The target is a Tir chaperone family protein from Nitratidesulfovibrio.

Target sequence: MSIMRTTAEAIASAAGWKPPVPVGQPGDATGGRYLFRLDGGLDMELLSPDGRMCILRGKVGDLPADENAANALLAECARRAVARARTRGAVLTLEDGALVLFRQLSPEEAASPDEAPRKAGEFLNDLAWWRGRVQAQSAGGDRSGNGGGAGGYDARFAGMSATWLSGR

Starting minibinder sequence: MSEREKYEKFFDLLKRVKFYVFEKNGGSEDNLYDALKDPEVRRMLREASRKYDFSFLIEPFLEEVEEELEE

In silico complex, binder last:
């Protein structure tokens, strides 16, 4: 069985989700991937470009069309990315006008039924945090909460299994 | 170079550094801070930050790393 399938099944099992459905073909340019769709539009992809390590990937948001707003968002995101660099394995990127978060899993982490779900949970926390920051900065004067995770004890995360929060 | 292109280069650089650290360390520790222990990475970051005008983001971080390495 492929490392991607093993990793995807471990994540879904720990979260209590239905078995994940692969997308794309293993032999095409993407190499195939798994897609996890969570509440609130929080989508996470699992890829394995080399067939050994895995990448978790999620869209944070699109840049606004207004150039000044886009540049302000990018500047803020750059400052926060540097500030988080010491402690976070997930890294923000910019791809085709969209902000995207990714994190690598080593072959050992990807194969582990304990570590893969734990790292996926950490990634989902980071993804939710970044999405909240980007939404808060969007035009329209939102009264956003500031914090990562979009709100105190996270009604938005209630649909994400509690197993991703702290080691299972 | 536009402001947009500056940040495109910045985020692309972070991504490349993250893959470099991951490959070099066998994937065990994977935050960007570990990449900065390599003086060649720091040199490359400084060159890029000057060329694309984002030294204000990077230089304080590099100085912090260098102070820690000197003990």
């Amino acid at each position: 069985m492929s490392i991607m399938r093993t990793t995807a099944e471990a994540i879904a099992s720990a979260a209590g989700w239905k078995p994940p459905v692969p997308v794309g073909q293993p032999g095409d340019a993407t190499g195939g991937r798994y897609l996890f769709r969570l509440d609130g539009g929080l989508d996470m992809e699992l890829l394995s470009p080399d067939g050994r390590m895995c990448i978790l990937r999620g869209k944070v948001g699109d840049l606004p069309a207004d150039e000044n707003a886009a540049n302000a968002l990018l500047a803020e995101c750059a400052r926060r990315a540097v500030a988080r660099a010491r402690t976070r394995g997930a890294v923000l990127t910019l791809e085709d006008g969209a902000l995207v978060l990714f994190r690598q899993l080593s072959p050992e982490e990807a194969a582990s039924p304990d570590e893969a779900p734990r790292k996926a949970g950490e990634f989902l926390n980071d993804l939710a945090w970044w999405r909240g920051r980007v939404q808060a900065q969007s035009a329209g004067g939102d009264r956003s909460g500031n914090g990562g995770g979009a709100g105190g004890y996270d009604a938005r995360f209630a649909g994400m299994s509690a197993t991703w929060l702290s080691g299972r | 170079m536009s402001e947009r292109e500056k940040y495109e280069k910045f985020f692309d650089l972070l991504k490349r550094v993250k893959f470099y650290v991951f490959e070099k360390n066998g994937g065990s520790e994977d935050n960007l801070y570990d990449a900065l222990k390599d003086p060649e990475v720091r040199r490359m970051l400084r060159e890029a930050s000057r060329k694309y005008d984002f030294s204000f983001l990077i230089e304080p971080f590099l100085e912090e790393v260098e102070e820690e390495l000197e003990e």

All structures and changes in binding described here are computed predictions, with nothing measured in the lab.

What does K18L, in the binder's first helix, do to the starting design? It is predicted to weaken binding. The lysine hydrogen-bonds to the backbone of target G89 and lies against target V91, F102 and Q104, whereas leucine touches only V91. The salt bridge from binder D30 to target R103 also disappears. A long, flexible side chain with a polar tip seems to suit this partly polar patch.

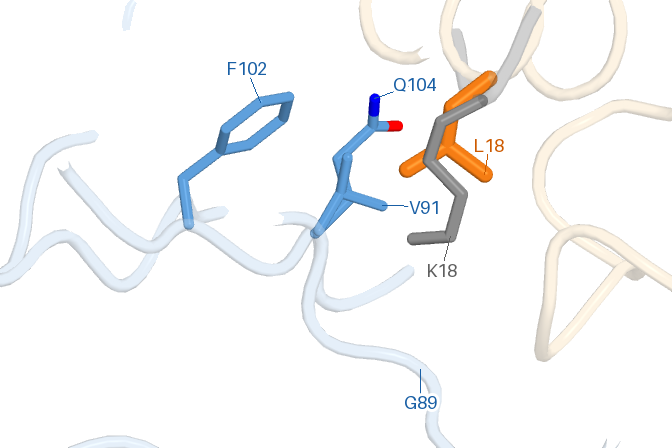
K18L beside target G89, V91, F102 and Q104, with the old side chain gray, the new one orange and target residues blue. The close-ups each come from a single predicted structure, whose polar contacts are dashed; the text counts only contacts that most of the models share.

How does K18Y fare at the same position? Predicted affinity falls. Tyrosine keeps the lysine's contacts and adds a hydrogen bond to the backbone of target Q104, but binder F19 loses target I55 and binder F22 loses target M53. The rigid ring may fit at its neighbors' expense. The starting design remains the current lead.

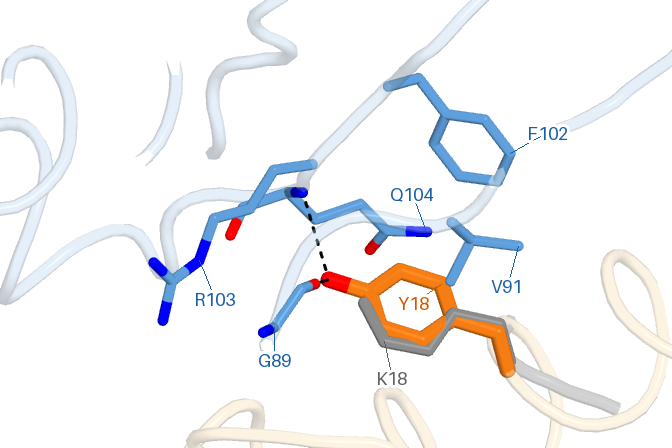
K18Y with target G89, V91, F102, R103 and Q104.

What follows from I58V, in the binder's fourth helix? Predicted binding is about the same, so isoleucine stays. Neither side chain touches the target consistently. Binder K18 loses its hydrogen bond to target G89 at no evident cost, suggesting that this bond alone does not explain the value of lysine.

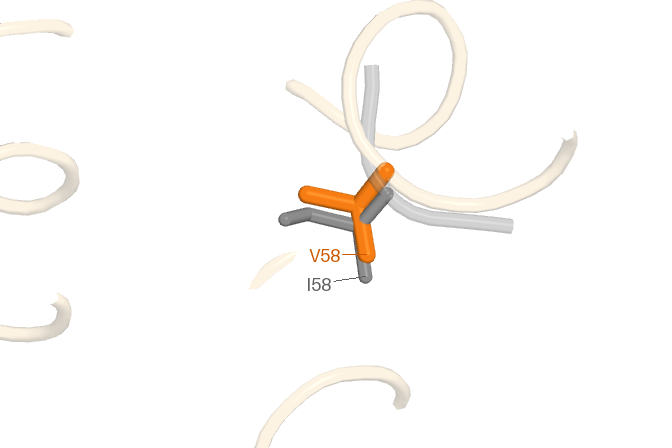
I58V, with no target residue near enough to be drawn.

What happens with Y7A/Y33K, in the binder's first and second helices? The design is predicted to bind more weakly and is set aside. Y7 covers L74, A75 and A78 on a target helix, while alanine reaches only L74. K33 trades the tyrosine's packing on target R86 for a backbone hydrogen bond, and binder F11, K18 and F19 each lose some packing. Uncovering nonpolar surface and placing lysine near arginine could both hurt, but this trial cannot separate them.

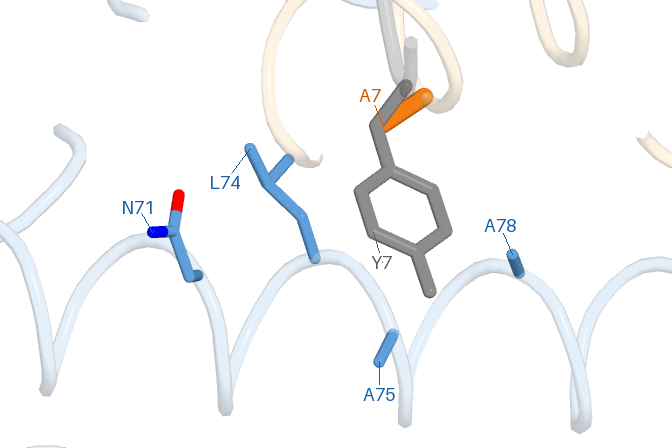
Y7A with target N71, L74, A75 and A78.

How does the binder respond to E8Q/F19V/Y33F? Its predicted affinity hardly moves, and the current lead stands. Q8 still rests on target L94 and adds a hydrogen bond to its backbone. F33 stays against target R86 and forms a backbone hydrogen bond with target A85. V19, however, retains only F102 from the phenylalanine's contacts with target I55, F102 and Q104. Gains and losses may be canceling.

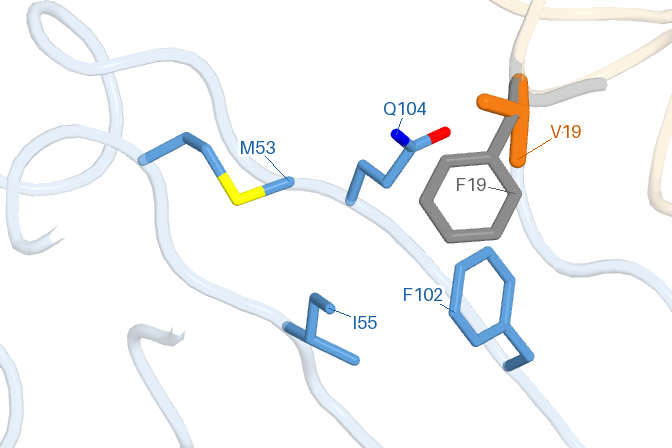
F19V with target M53, I55, F102 and Q104.

What is the effect of N31P/E68Q, one substitution in a binder loop and one toward the chain's end? Weaker binding is predicted, so neither is kept. N31 packs against target R86 and hydrogen-bonds to its backbone, while proline, which cannot donate a hydrogen bond, touches target T87 instead. Q68 reduces a salt bridge with R86 to a hydrogen bond, and binder D30 loses its salt bridge to target R103. A looser hold on these arginines is a plausible cause, though neither substitution is tested alone.

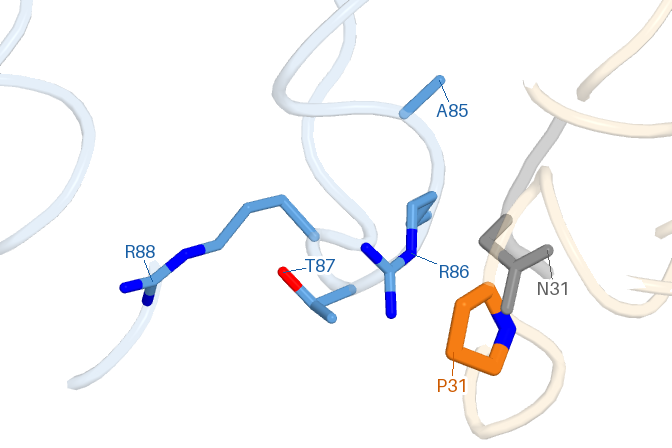
N31P with target A85, R86, T87 and R88.

What about D30E/F61L, in that same loop and the fourth helix? This design is predicted to bind more tightly and becomes the current lead. The longer E30 keeps the salt bridge to target R103 and also reaches target K119, despite approaching the like charge of target E109. L61 only grazes target V82 and A85, where phenylalanine lay against both and R86. The added charge pairing is an attractive explanation, but the gain belongs to the two substitutions together.

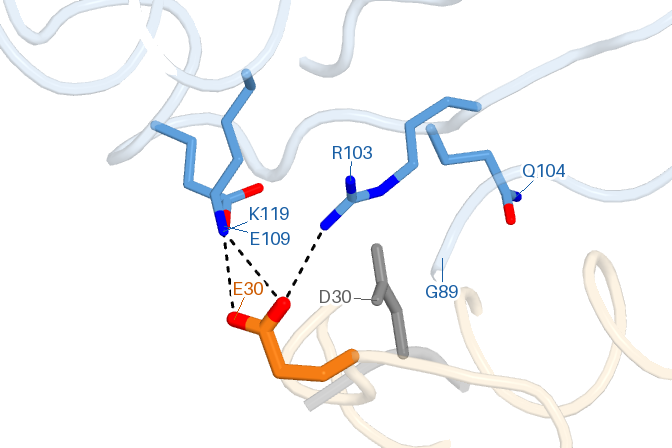
D30E with target G89, R103, Q104, E109 and K119.

Where does F10V/E30I, in the first helix and the loop, leave the current lead's binding? Predicted affinity falls steeply, and the pair is dropped. F10 rests on target A78 and V82, whereas valine makes no lasting contact. Isoleucine cannot form the glutamate's salt bridges to target R103 and K119, and merely brushes target G89 and Q104. Nonpolar packing and charge pairing vanish together, so either loss could be responsible.

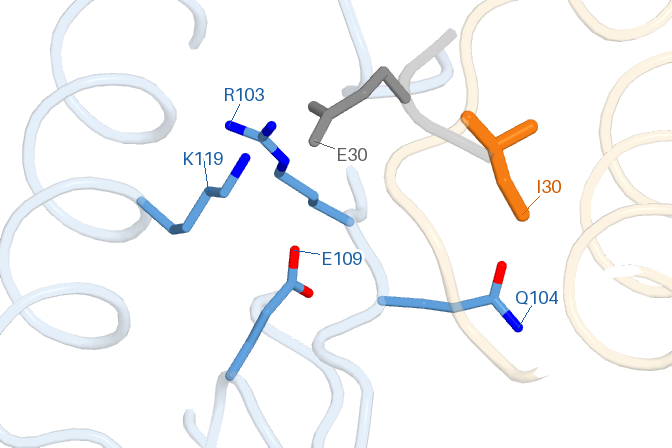
E30I with target R103, Q104, E109 and K119.

What comes of F22Y/Y33L, in the first and second helices? Predicted binding is essentially unchanged, as is the current lead. Y22 stays on target M53 and Q104, replacing the phenylalanine's packing on target L105 and S106 with a hydrogen bond to the L105 backbone. L33 still lies against target R86 but lacks the tyrosine's hydrogen bonds to R86 and A85. Binder E68 also loses its salt bridge to R86, so these polar links appear dispensable in this combination.

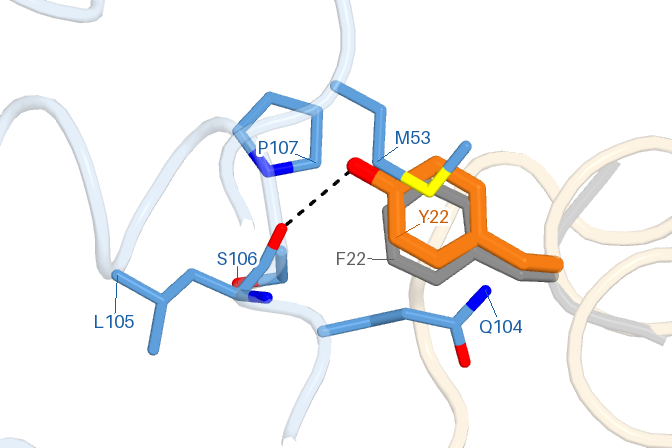
F22Y with target M53, Q104, L105, S106 and P107.

How does F10S/Y33V perform? The design is predicted to bind far more weakly and is discarded. No reliable bound arrangement emerges, so its contacts cannot be read. Small side chains replace the rings that lay on target A78 and V82 (binder F10) and on target R86 (binder Y33), and the lost packing is a possible cause.

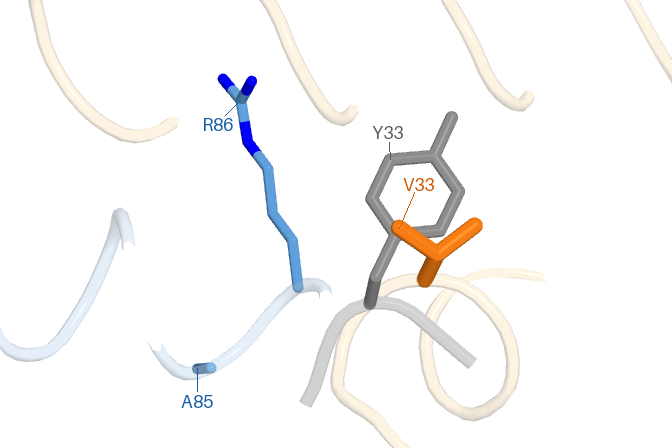
Y33V with target A85 and R86.

What does F10I/K18S, both in the first helix, bring? It brings a large drop in predicted affinity and is not adopted. Isoleucine is nonpolar but fails to hold the phenylalanine's contacts with target A78 and V82. S18 hydrogen-bonds to target Q104 while giving up the lysine's packing on target V91 and F102. Since earlier replacements of K18 are unfavorable by themselves, both positions may contribute.

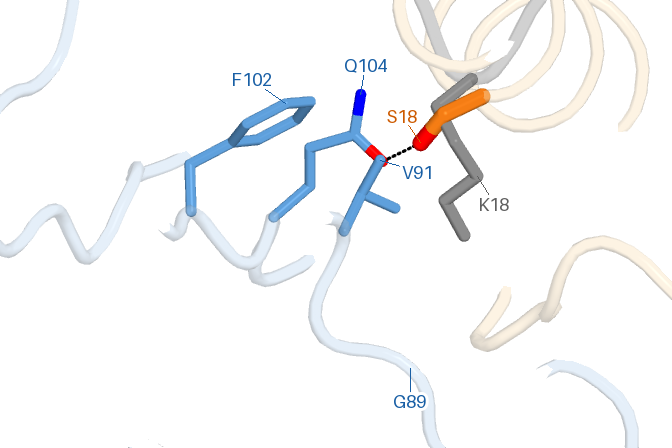
K18S with target G89, V91, F102 and Q104.

And what of F10L/K18R at the same two positions? Binding is predicted to be much weaker, leaving the current lead in place. L10 only skims target A78. R18 preserves the positive charge and the contact with target V91, and hydrogen-bonds to target Q104, but loses target F102. Every design replacing F10 has suffered heavily, which suggests that its broad ring matters, although each also carries a second substitution.

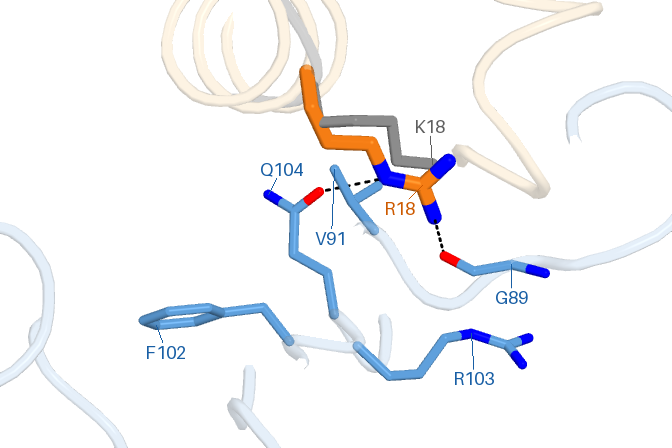
K18R with target G89, V91, F102, R103 and Q104.

What does Y33F do on its own? Predicted affinity rises, making this the current lead. Removing the hydroxyl costs a hydrogen bond to target R86, but the ring still lies against that arginine, keeps its backbone hydrogen bond with target A85 and now packs on A85 too. Binder L61 also settles against A85, and binder R4 gains a salt bridge to target E67. Closer nonpolar packing seems to be worth more here than the hydroxyl.

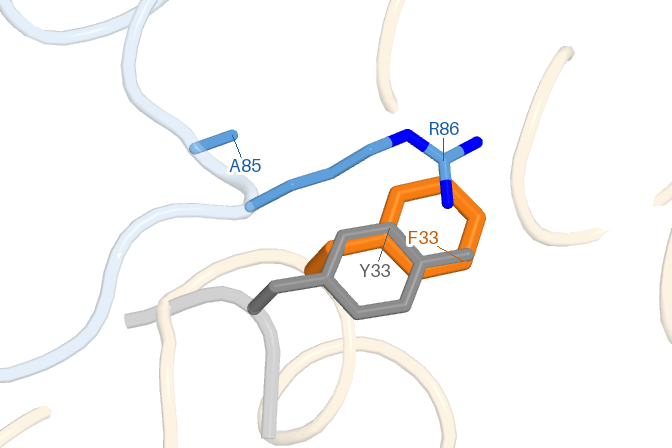
Y33F with target A85 and R86.

What is the result of E8Q/F19V/L45M, which spans the first and third helices? Tighter binding is predicted, and all three substitutions enter the current lead. Q8 adds a hydrogen bond to the backbone of target L94, and binder K18 regains its bond to target G89. V19 keeps target F102 but gives up target M53, I55 and Q104. Position 45 makes no regular target contact as leucine or methionine.

No single substitution can be credited. E8Q/F19V made no apparent difference alongside Y33F in the starting design, so the surrounding sequence or L45M may matter.

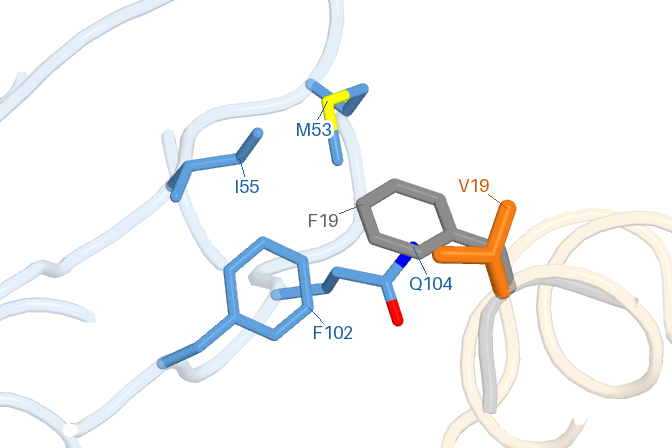
F19V with target M53, I55, F102 and Q104.

How does L14M/S28H, in the first helix and the following loop, compare? Predicted affinity holds about level, and the pair is not carried forward. L14 lightly touches target A81 and V91, and methionine just grazes V91. Neither serine nor histidine at 28 engages the target steadily, so there is little direct contact to gain or lose.

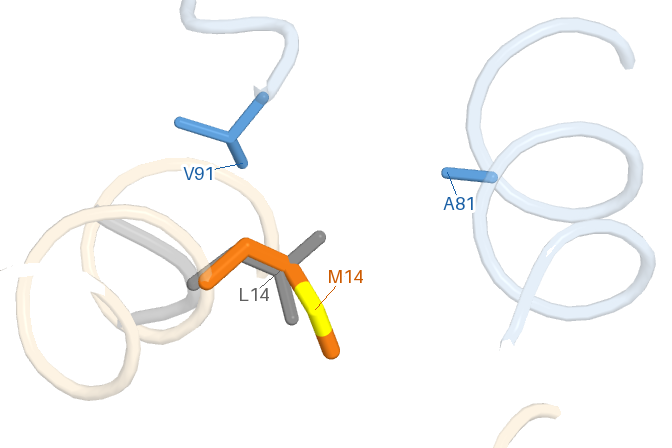
L14M with target A81 and V91.

What does L32V, at the start of the second helix, change? The binder is predicted to bind more weakly, so leucine is retained. Valine preserves the packing and backbone hydrogen bond with target A85. Its neighbors shift, however: binder N31 loses target T87 and R88, and binder F33 no longer packs on A85. The shorter side chain, branched close to the backbone, may seat this whole segment less well.

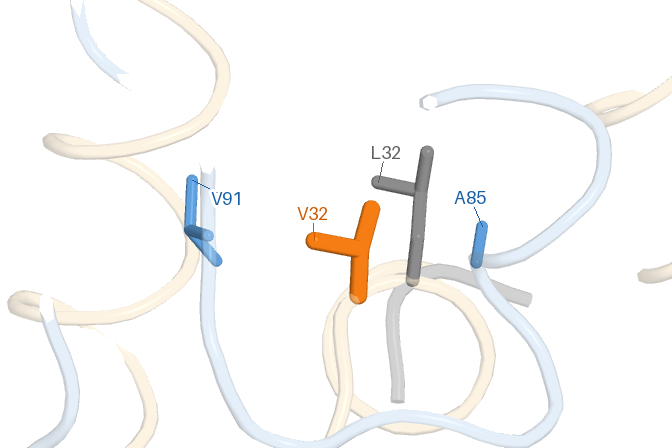
L32V with target A85 and V91.

What happens when L14M is made alone? There is no appreciable change in predicted binding, and the current lead keeps L14. Methionine again only brushes target V91 and loses the faint contact with target A81. A new hydrogen bond from binder E29 to the backbone of target G89 brings no evident benefit.

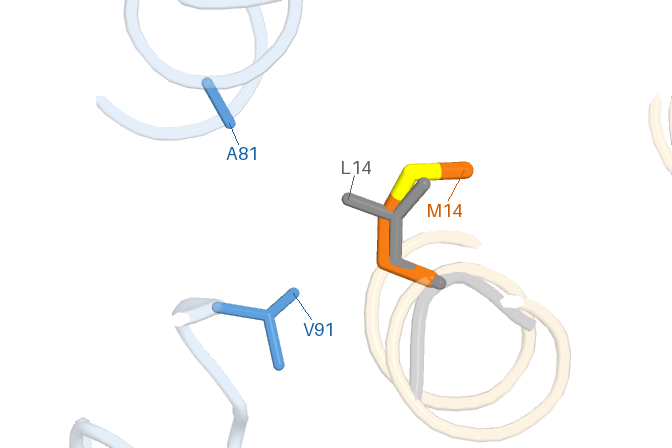
L14M with target A81 and V91.

How does I58V behave in the current lead? It leaves predicted affinity much as it was and is not kept. Valine now skims target V82, where isoleucine has no stable contact. As in the starting design, this position seems too peripheral for one methyl group to matter.

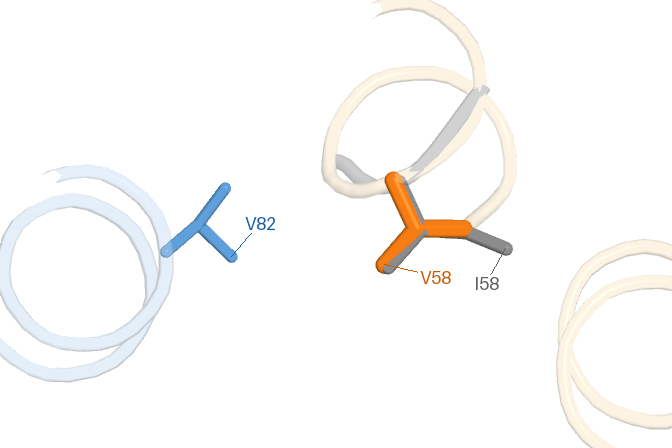
I58V with target V82.

What is the effect of R16A, in the first helix? Predicted binding stays about even, so the current lead is unchanged. Neither arginine nor alanine makes sustained contact with the target. The salt bridge from binder R4 to target E67 returns without a noticeable gain, suggesting that it contributes little.

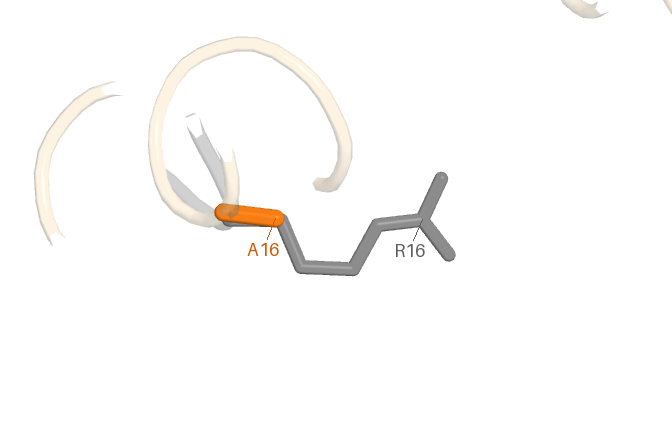
R16A, with no target residue close enough to appear.

The best design overall combines D30E/F61L, Y33F and E8Q/F19V/L45M. It is predicted to bind far more tightly than the starting design, and its interface is modelled with confidence.

Final sequence: MSEREKYQKFFDLLKRVKVYVFEKNGGSEENLFDALKDPEVRRMMREASRKYDFSFLIEPLLEEVEEELEE

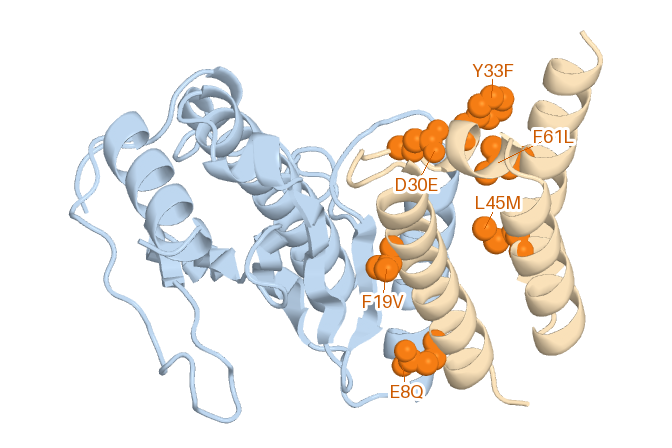
The whole final complex, with the target pale blue, the binder pale orange and side chains that differ from the start as orange spheres.

The predictions favor a binder whose first helix lays aromatic rings on the target's nonpolar surface: Y7 on target L74, A75 and A78, F10 on target A78 and V82, and F11 between that helix and the strand at target L92 to L94. Further along, binder K15 pairs with target E95, lysine is the preferred residue at 18 beside target G89 and V91, and binder F22 covers target M53 and Q104 to S106. Glutamine at 8 and valine at 19 are accommodated. F11 and K15 are never varied, so their roles rest on contacts alone.

Around target A85 to R88, the predictions favor binder N31 for hydrogen bonding, leucine at 32, and phenylalanine over tyrosine at 33. From the fourth helix, L57 and L61 add nonpolar packing and E64 pairs with target R86. An acidic loop appears to suit target R103 and K119, although in the final model binder E29 makes those salt bridges in place of E30.

The predictions argue against leucine or tyrosine at binder position 18 and valine at 32. On the less direct evidence of paired substitutions, they also discourage shrinking Y7 or F10, placing proline at 31 and removing the charge at 30. The substitutions tried at binder positions 14, 16, 28 and 58, which have little or no target contact, make little predicted difference.